# Editing a nanobody against a response regulatory domain-containing protein

The target is a response regulatory domain-containing protein, or possibly one domain of it: MPAEILIIEDNPMNMELARDLLESRGYRVREAVTALEGIESIHASLPDLVLMDIQLPGMDGLSATRLLRQDENLKDLIIIALTAHAMKGDEQKVMEAGCNGYMSKPIDTRLFHATIARFLKEKETRSQSGNGI

The starting binder is a nanobody: QLQLVESGGGLVQPGGSLRLSCEASGFISSGDPAYWYRQAPGKQRELVAFIYPGDGTAYADSVKGRFTISRDNAKNTVYLQMNSLRPEDTAIYYCAKAVRRGRRYERYWGKGTPVTVSS

The predicted pose of the binder on its target:
Amino acid sequence: MPAEILIIEDNPMNMELARDLLESRGYRVREAVTALEGIESIHASLPDLVLMDIQLPGMDGLSATRLLRQDENLKDLIIIALTAHAMKGDEQKVMEAGCNGYMSKPIDTRLFHATIARFLKEKETRSQSGNGI
Amino acid sequence: QLQLVESGGGLVQPGGSLRLSCEASGFISSGDPAYWYRQAPGKQRELVAFIYPGDGTAYADSVKGRFTISRDNAKNTVYLQMNSLRPEDTAIYYCAKAVRRGRRYERYWGKGTPVTVSS
Repeated sequence: MPAEILIIEDNPMNMELARDLLESRGYRVREAVTALEGIESIHASLPDLVLMDIQLPGMDGLSATRLLRQDENLKDLIIIALTAHAMKGDEQKVMEAGCNGYMSKPIDTRLFHATIARFLKEKETRSQSGNGI
Repeated sequence: QLQLVESGGGLVQPGGSLRLSCEASGFISSGDPAYWYRQAPGKQRELVAFIYPGDGTAYADSVKGRFTISRDNAKNTVYLQMNSLRPEDTAIYYCAKAVRRGRRYERYWGKGTPVTVSS
């Protein structure tokens, strides 16, 4: 079964690029244009990975991530932050909010695919040794 | 089985307030998210607000600043405080809770409580 990836992004050009890149590798893609839509989609069915744009209108992506992590059932959900701006401390803020990883925009196609594949592979090979996320 | 009972709906004038309650029965986990939805005549049902057990909340833009979702775990009850009500808030309001089953959440719905905002 192909992995299913939810993209949470308000910019239609960024959404189209991410969708096209993921579909070119055979992933199934779901889309949400607000944090609230994204949370509803996750609650309907768990995706294998979430791409979370940090700079969303209304509830931003870090706030959305913190909210999602209050749900114990989502502790193992892979959330990768997307951001247009890397300032000192941005990676720390992303990880403290509960993201599993971080990528900057503009998207580097090769790095994008490698990062997605790595997190999905690590999820598959992680044993149930009591070190759940 | 999970059962949800809403109360507190009614007729109210514009600018008024109502407090909706949703009491869940039985052996309900306090760890499940809870929601308020509404459906106006001829429209699709829309999410109004939700709350996690840790009191994290989110709101639809159309109600932000006017509505507040809260919970009382000891009473197994979720509330929706609706202030500054407008005719556009007229709808049937539904409480819902999601219970995790594997990779999906199973949704349980109340019967709904009607709210009419009219002079």

All structures and binding outcomes here are computer predictions, not measurements. Numbering runs sequentially along each chain rather than following an antibody scheme.

The site combines target helix residues, including L36, I39, E40, H43, L67 and Q70, with loop residues such as L46, D48, D71 and N73. The nanobody meets it with part of its framework and its three binding loops, CDR1 to CDR3. The starting design is the first running best.

## Trial 1: Y to Q at position 35, R to T at position 100

In CDR1, Y35 hydrogen-bonds to target H43. In CDR3, R100 rests against target N73 and bonds to its backbone. Replacing both greatly reduces predicted binding. No reliable pose emerges, and the two edits' effects cannot be separated.

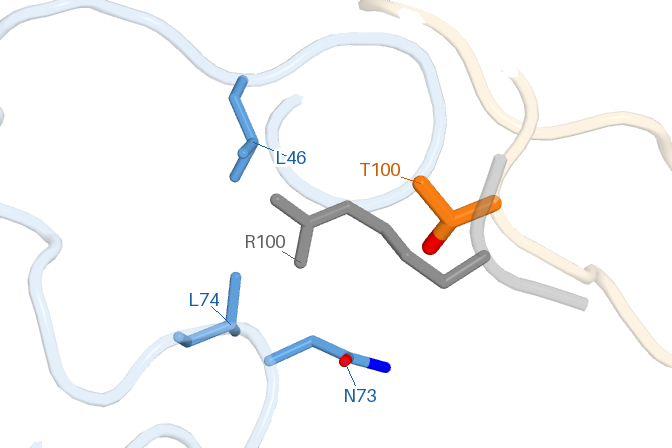
R to T at position 100, overlaid on the earlier pose, with the old side chain gray, the new one orange and target L46, N73 and L74 blue. Throughout, dashed lines are the polar contacts of just the one model drawn; the description keeps to bonds found in a majority of the models.

## Trial 2: F to H at position 50

F50, in CDR2, sits against target L36, I39, H43 and L67. With histidine, predicted affinity decreases sharply. The new contacts are uncertain, but a smaller, polar ring probably suits this largely hydrophobic patch poorly.

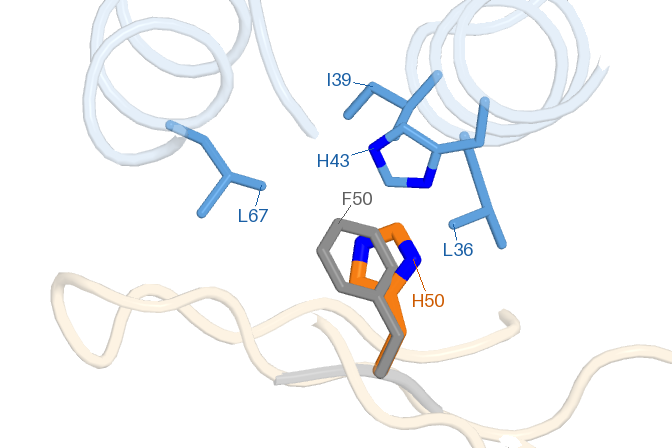
F to H at position 50, overlaid on the earlier pose beside target L36, I39, H43 and L67.

## Trial 3: R to Q at position 103

R103, in CDR3, bonds to the backbone of target L46 and forms a salt bridge with D48, close to the target's positively charged K123. Glutamine is predicted to diminish binding. The pose is unresolved, though losing the attraction to D48 may contribute.

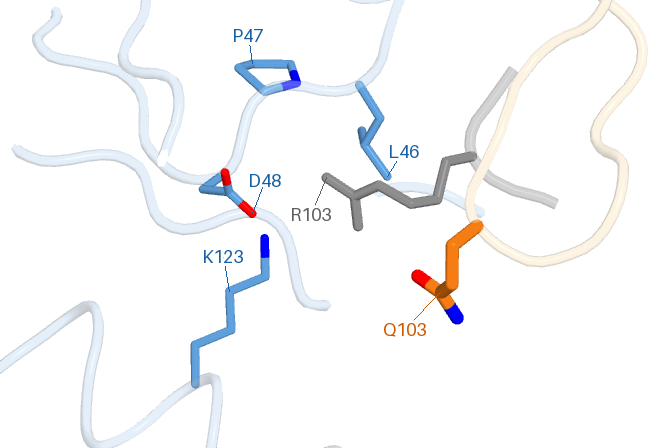
R to Q at position 103, near target L46, D48 and K123.

## Trial 4: R to W at position 103

The same arginine, with its links to target L46 and D48, becomes tryptophan. Predicted binding is greatly reduced, and the binder cannot be placed reliably. A rigid, bulky ring may compound the loss of charge.

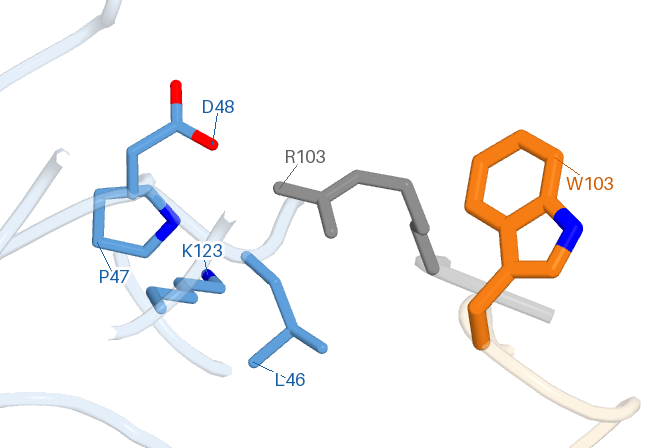
R to W at position 103, overlaid on the earlier pose beside target L46, D48 and K123.

## Trial 5: F to W at position 50

Tryptophan replaces the binder's phenyl ring against target L36, I39, H43 and L67. Predicted affinity falls steeply, leaving no dependable pose. Alongside the histidine result, this suggests that the patch needs a particular size and shape as well as an aromatic ring.

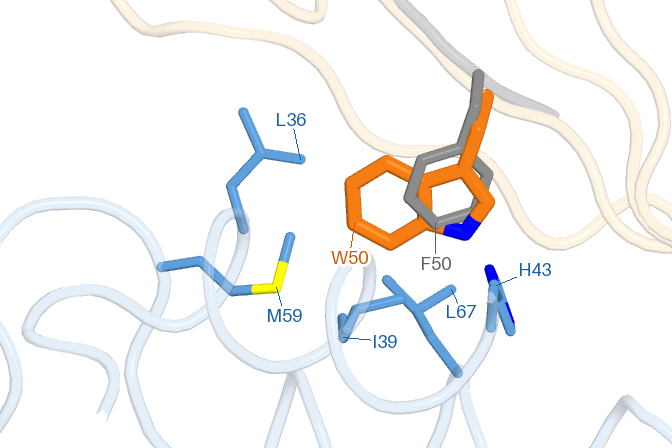
F to W at position 50, among target L36, I39, H43, M59 and L67.

## Trial 6: R to E at position 100

This edit reverses the charge of binder R100, which contacts target N73. Predicted binding is reduced. Glutamate's contacts are unclear, but a shorter, negative side chain may be a poor neighbor for the target's nearby leucines.

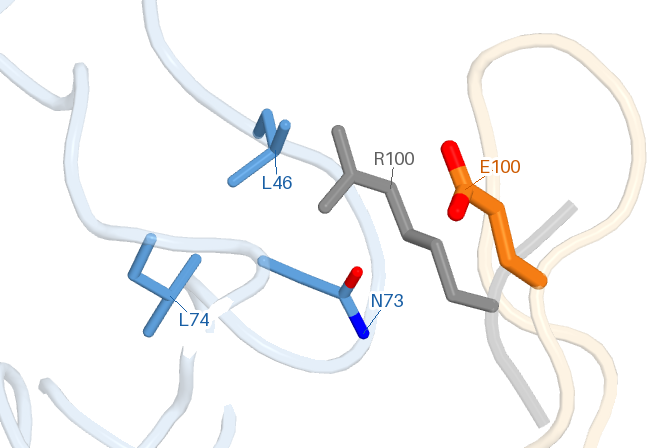
R to E at position 100, overlaid on the earlier pose beside target L46, N73 and L74.

## Trial 7: R to E at position 107

R107, in CDR3, only grazes target E40, H43 and A44. Glutamate here is predicted to diminish binding severely. There is no trustworthy pose, and such light contacts don't explain the loss, although repulsion from target E40 is possible.

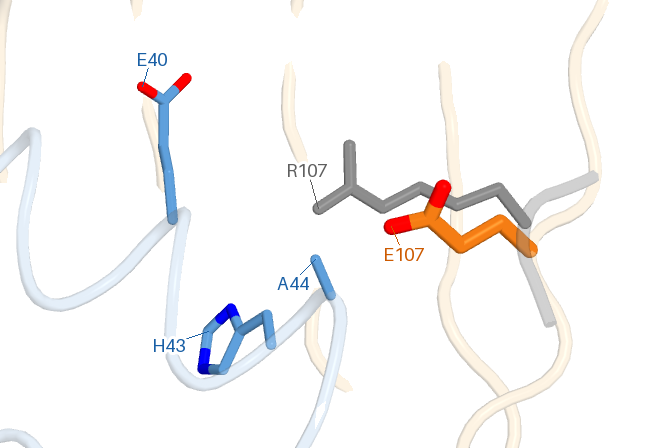
R to E at position 107, overlaid on the earlier pose beside target E40, H43 and A44.

## Trial 8: R to F at position 100

Binder R100, which touches target N73 and bonds to its backbone, becomes phenylalanine. Predicted binding is improved, and this variant becomes the running best.

F100 gives up the hydrogen bond but lies against both L46 and N73 on the target. Binder Y35 gains packing against target E40 and H43, as does binder Y105 against L46, while binder R103 loses its bonds to L46 and D48. Covering hydrophobic L46 plausibly outweighs those polar losses.

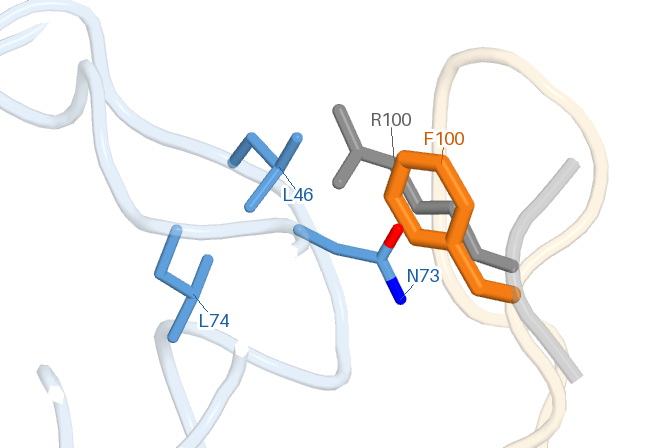
R to F at position 100, near target L46, N73 and L74.

## Trial 9: Y to I at position 105

Y105, in CDR3, nestles against target H43, L46 and L74 and hydrogen-bonds to D71. Isoleucine brings a large decrease in predicted affinity. Its placement is uncertain, but a short, branched side chain probably cannot fill the same space, and it has no hydroxyl to offer D71.

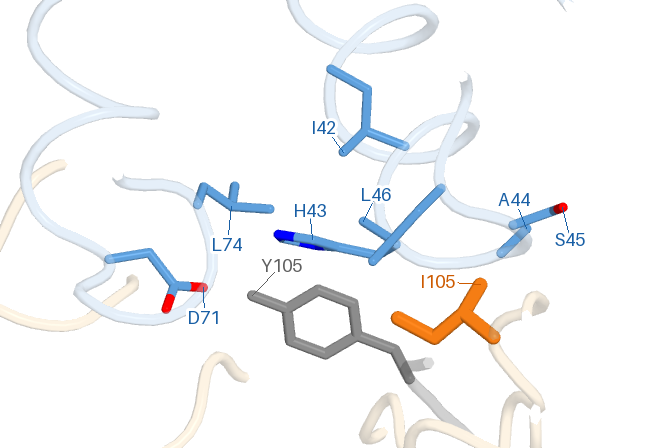
Y to I at position 105, overlaid on the earlier pose beside target H43, L46, D71 and L74.

## Trial 10: R to E at position 104

R104, in CDR3, makes only glancing contact with target L46. With glutamate, predicted binding is essentially unchanged, and the edit is not kept. E104 leans on L46 and bonds to its backbone, so added contacts need not bring a gain.

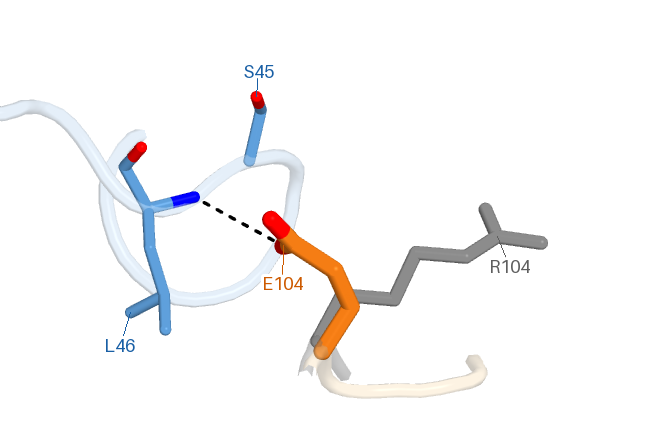
R to E at position 104, near target S45 and L46.

## Trial 11: Y to F at position 105

This edit removes only the hydroxyl from binder Y105, which touches target H43, L46 and L74 and bonds to D71. Predicted binding drops sharply. No pose is convincing, but the result points to the D71 hydrogen bond as important.

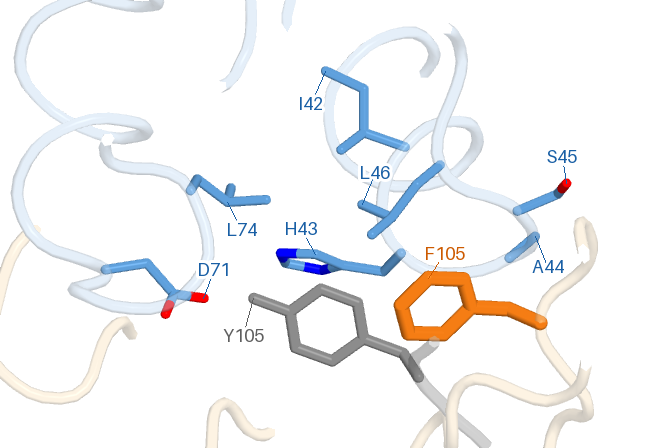
Y to F at position 105, overlaid on the earlier pose beside target H43, L46, D71 and L74.

## Trial 12: A to M at position 34

A34, in CDR1, has no consistent contact with the target. Methionine is predicted to boost binding and joins F100 in the running best.

M34 makes no lasting contact either. Binder R103 regains its backbone-to-backbone bond with target L46, while binder Y35 and A58 lose packing against target E40 and M59, respectively. The effect may be indirect, perhaps through how the nanobody supports its loops.

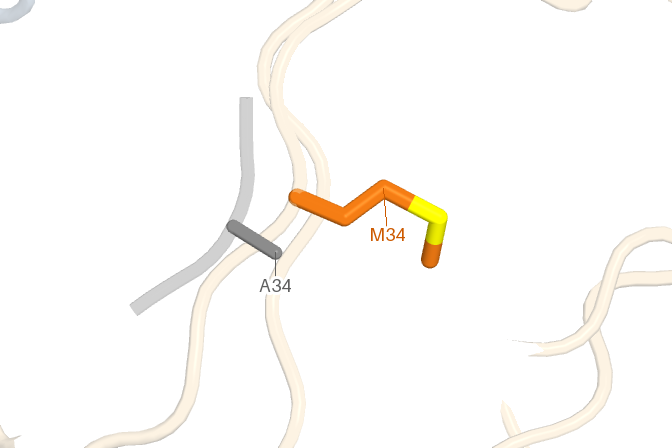
A to M at position 34, with no target residue close enough to draw.

## Trial 13: F to S at position 50, Y to R at position 105

Binder F50 covers the target patch around I39, and binder Y105 spans target H43, L46, D71 and L74. Changing both greatly reduces predicted binding and leaves the pose undetermined. Losing two aromatic anchors is a likely cause, though each edit's share is unknown.

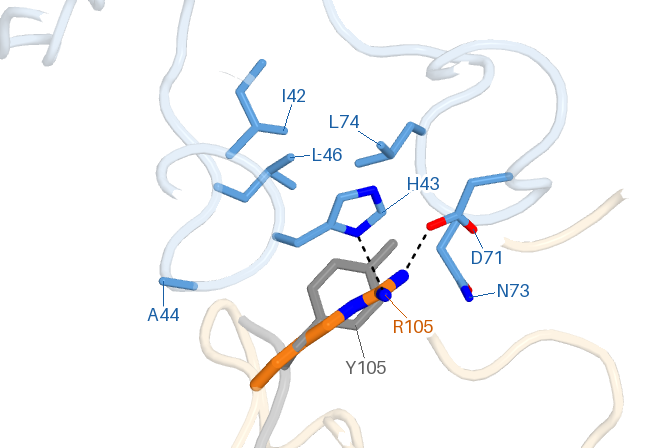
Y to R at position 105, near target H43, L46, D71 and L74.

## Trial 14: F to T at position 100

Threonine replaces binder F100, which lies against target L46 and N73. Predicted affinity decreases greatly. T100 touches and hydrogen-bonds to N73 but loses L46, and binder R103 now sits near the like charge of target K123. The new bond apparently cannot replace the hydrophobic contact.

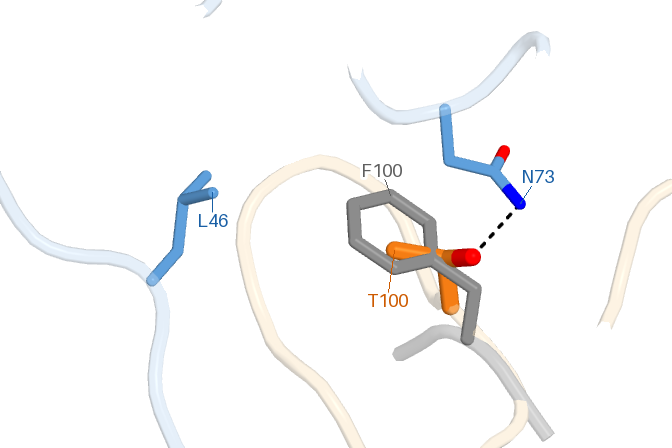
F to T at position 100, near target L46 and N73.

## Trial 15: Y to L at position 35, D to G at position 55

Binder Y35 touches and hydrogen-bonds to target H43, while D55, in CDR2, just brushes target Q70. Predicted affinity increases with the pair, and both edits enter the running best.

L35 has no persistent target contact, and G55 still only skims Q70. Binder Y105 gains a hydrogen bond to target N73 but loses packing against L46 and L74, and binder P33 loses its packing against target H43. Glycine's flexibility or leucine's smaller size might let the loops resettle, but neither edit can be credited alone.

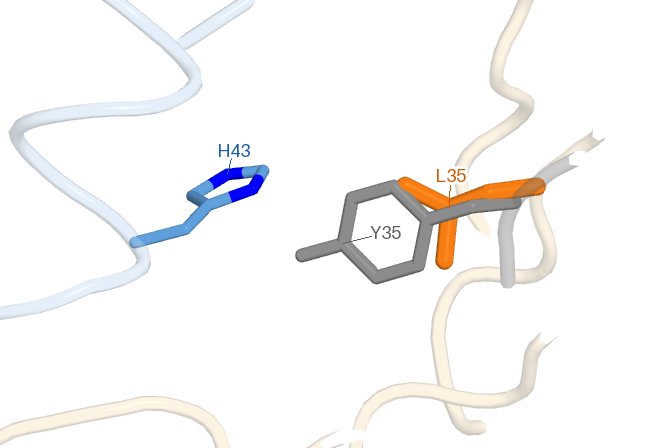
Y to L at position 35, near target H43.

## Trial 16: Y to K at position 52

Y52, in CDR2, hydrogen-bonds to target H43 and presses against H43, L67 and D71. Lysine is predicted to diminish binding greatly. Its contacts cannot be assigned, but a flexible, charged chain probably replaces neither the flat ring nor its well-placed hydroxyl.

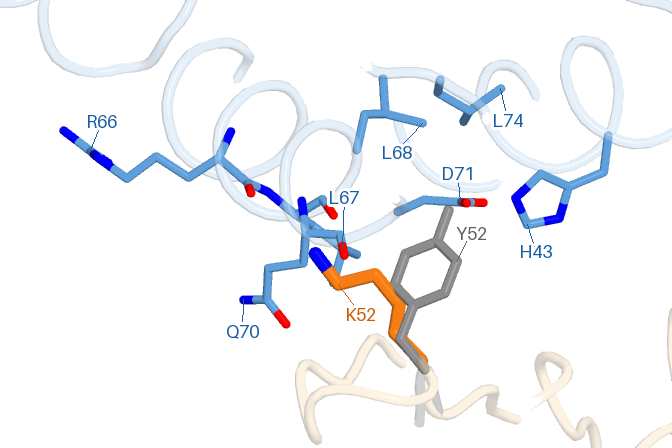
Y to K at position 52, overlaid on the earlier pose beside target H43, L67 and D71.

## Trial 17: F to A at position 100

Alanine removes the binder ring that meets target L46 and N73. Predicted binding is much reduced. A100 reaches only N73, binder Y105 loses its bond to that residue, and binder R103 regains its salt bridge with target D48. As with threonine, the missing L46 contact is a likely cause.

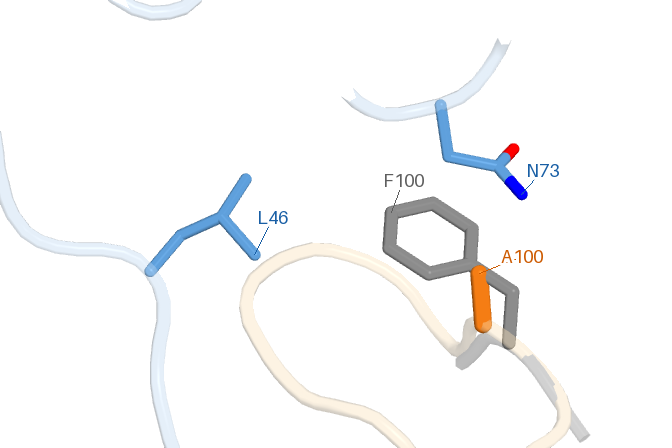
F to A at position 100, near target L46 and N73.

## What this target wants

The best design overall comes from trial 15: QLQLVESGGGLVQPGGSLRLSCEASGFISSGDPMLWYRQAPGKQRELVAFIYPGGGTAYADSVKGRFTISRDNAKNTVYLQMNSLRPEDTAIYYCAKAVFRGRRYERYWGKGTPVTVSS

It carries M34, L35, G55 and F100. Its predicted binding is greatly improved over the start, with moderate confidence in the modelled interface.

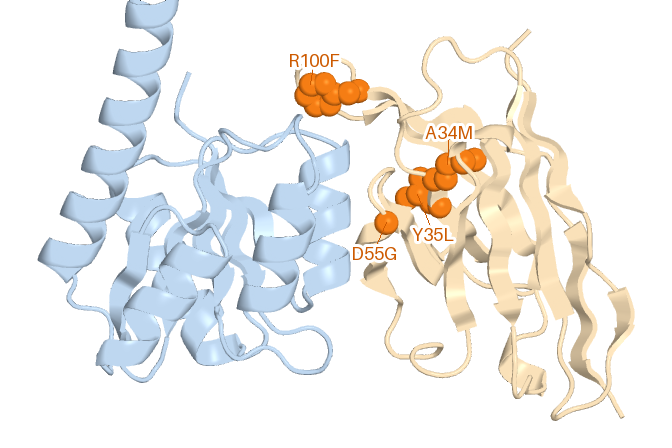
The final complex, with the target pale blue, the binder pale orange and side chains that differ from the start as orange spheres.

The predictions favor an interface built on aromatic binder residues. On the helical surface, that means phenylalanine at 50 against target L36, I39, H43 and L67, and tyrosine at 52 bonding to target H43. At the target's loops, it means phenylalanine at 100 to cover L46 and N73, and tyrosine at 105, hydroxyl included, bonding to D71 and N73.

Around this core, framework Y37 and L47 meet target E40, the backbone of binder G56 bonds to target Q70, and binder R103 holds the backbone of target L46. The predictions also favor M34 and the pairing of L35 with G55, despite little direct contact.

They argue against resizing the ring at 50 or making it polar, lysine at 52, small or acidic residues at 100, glutamine or tryptophan at 103, isoleucine or phenylalanine at 105, and glutamate at 107.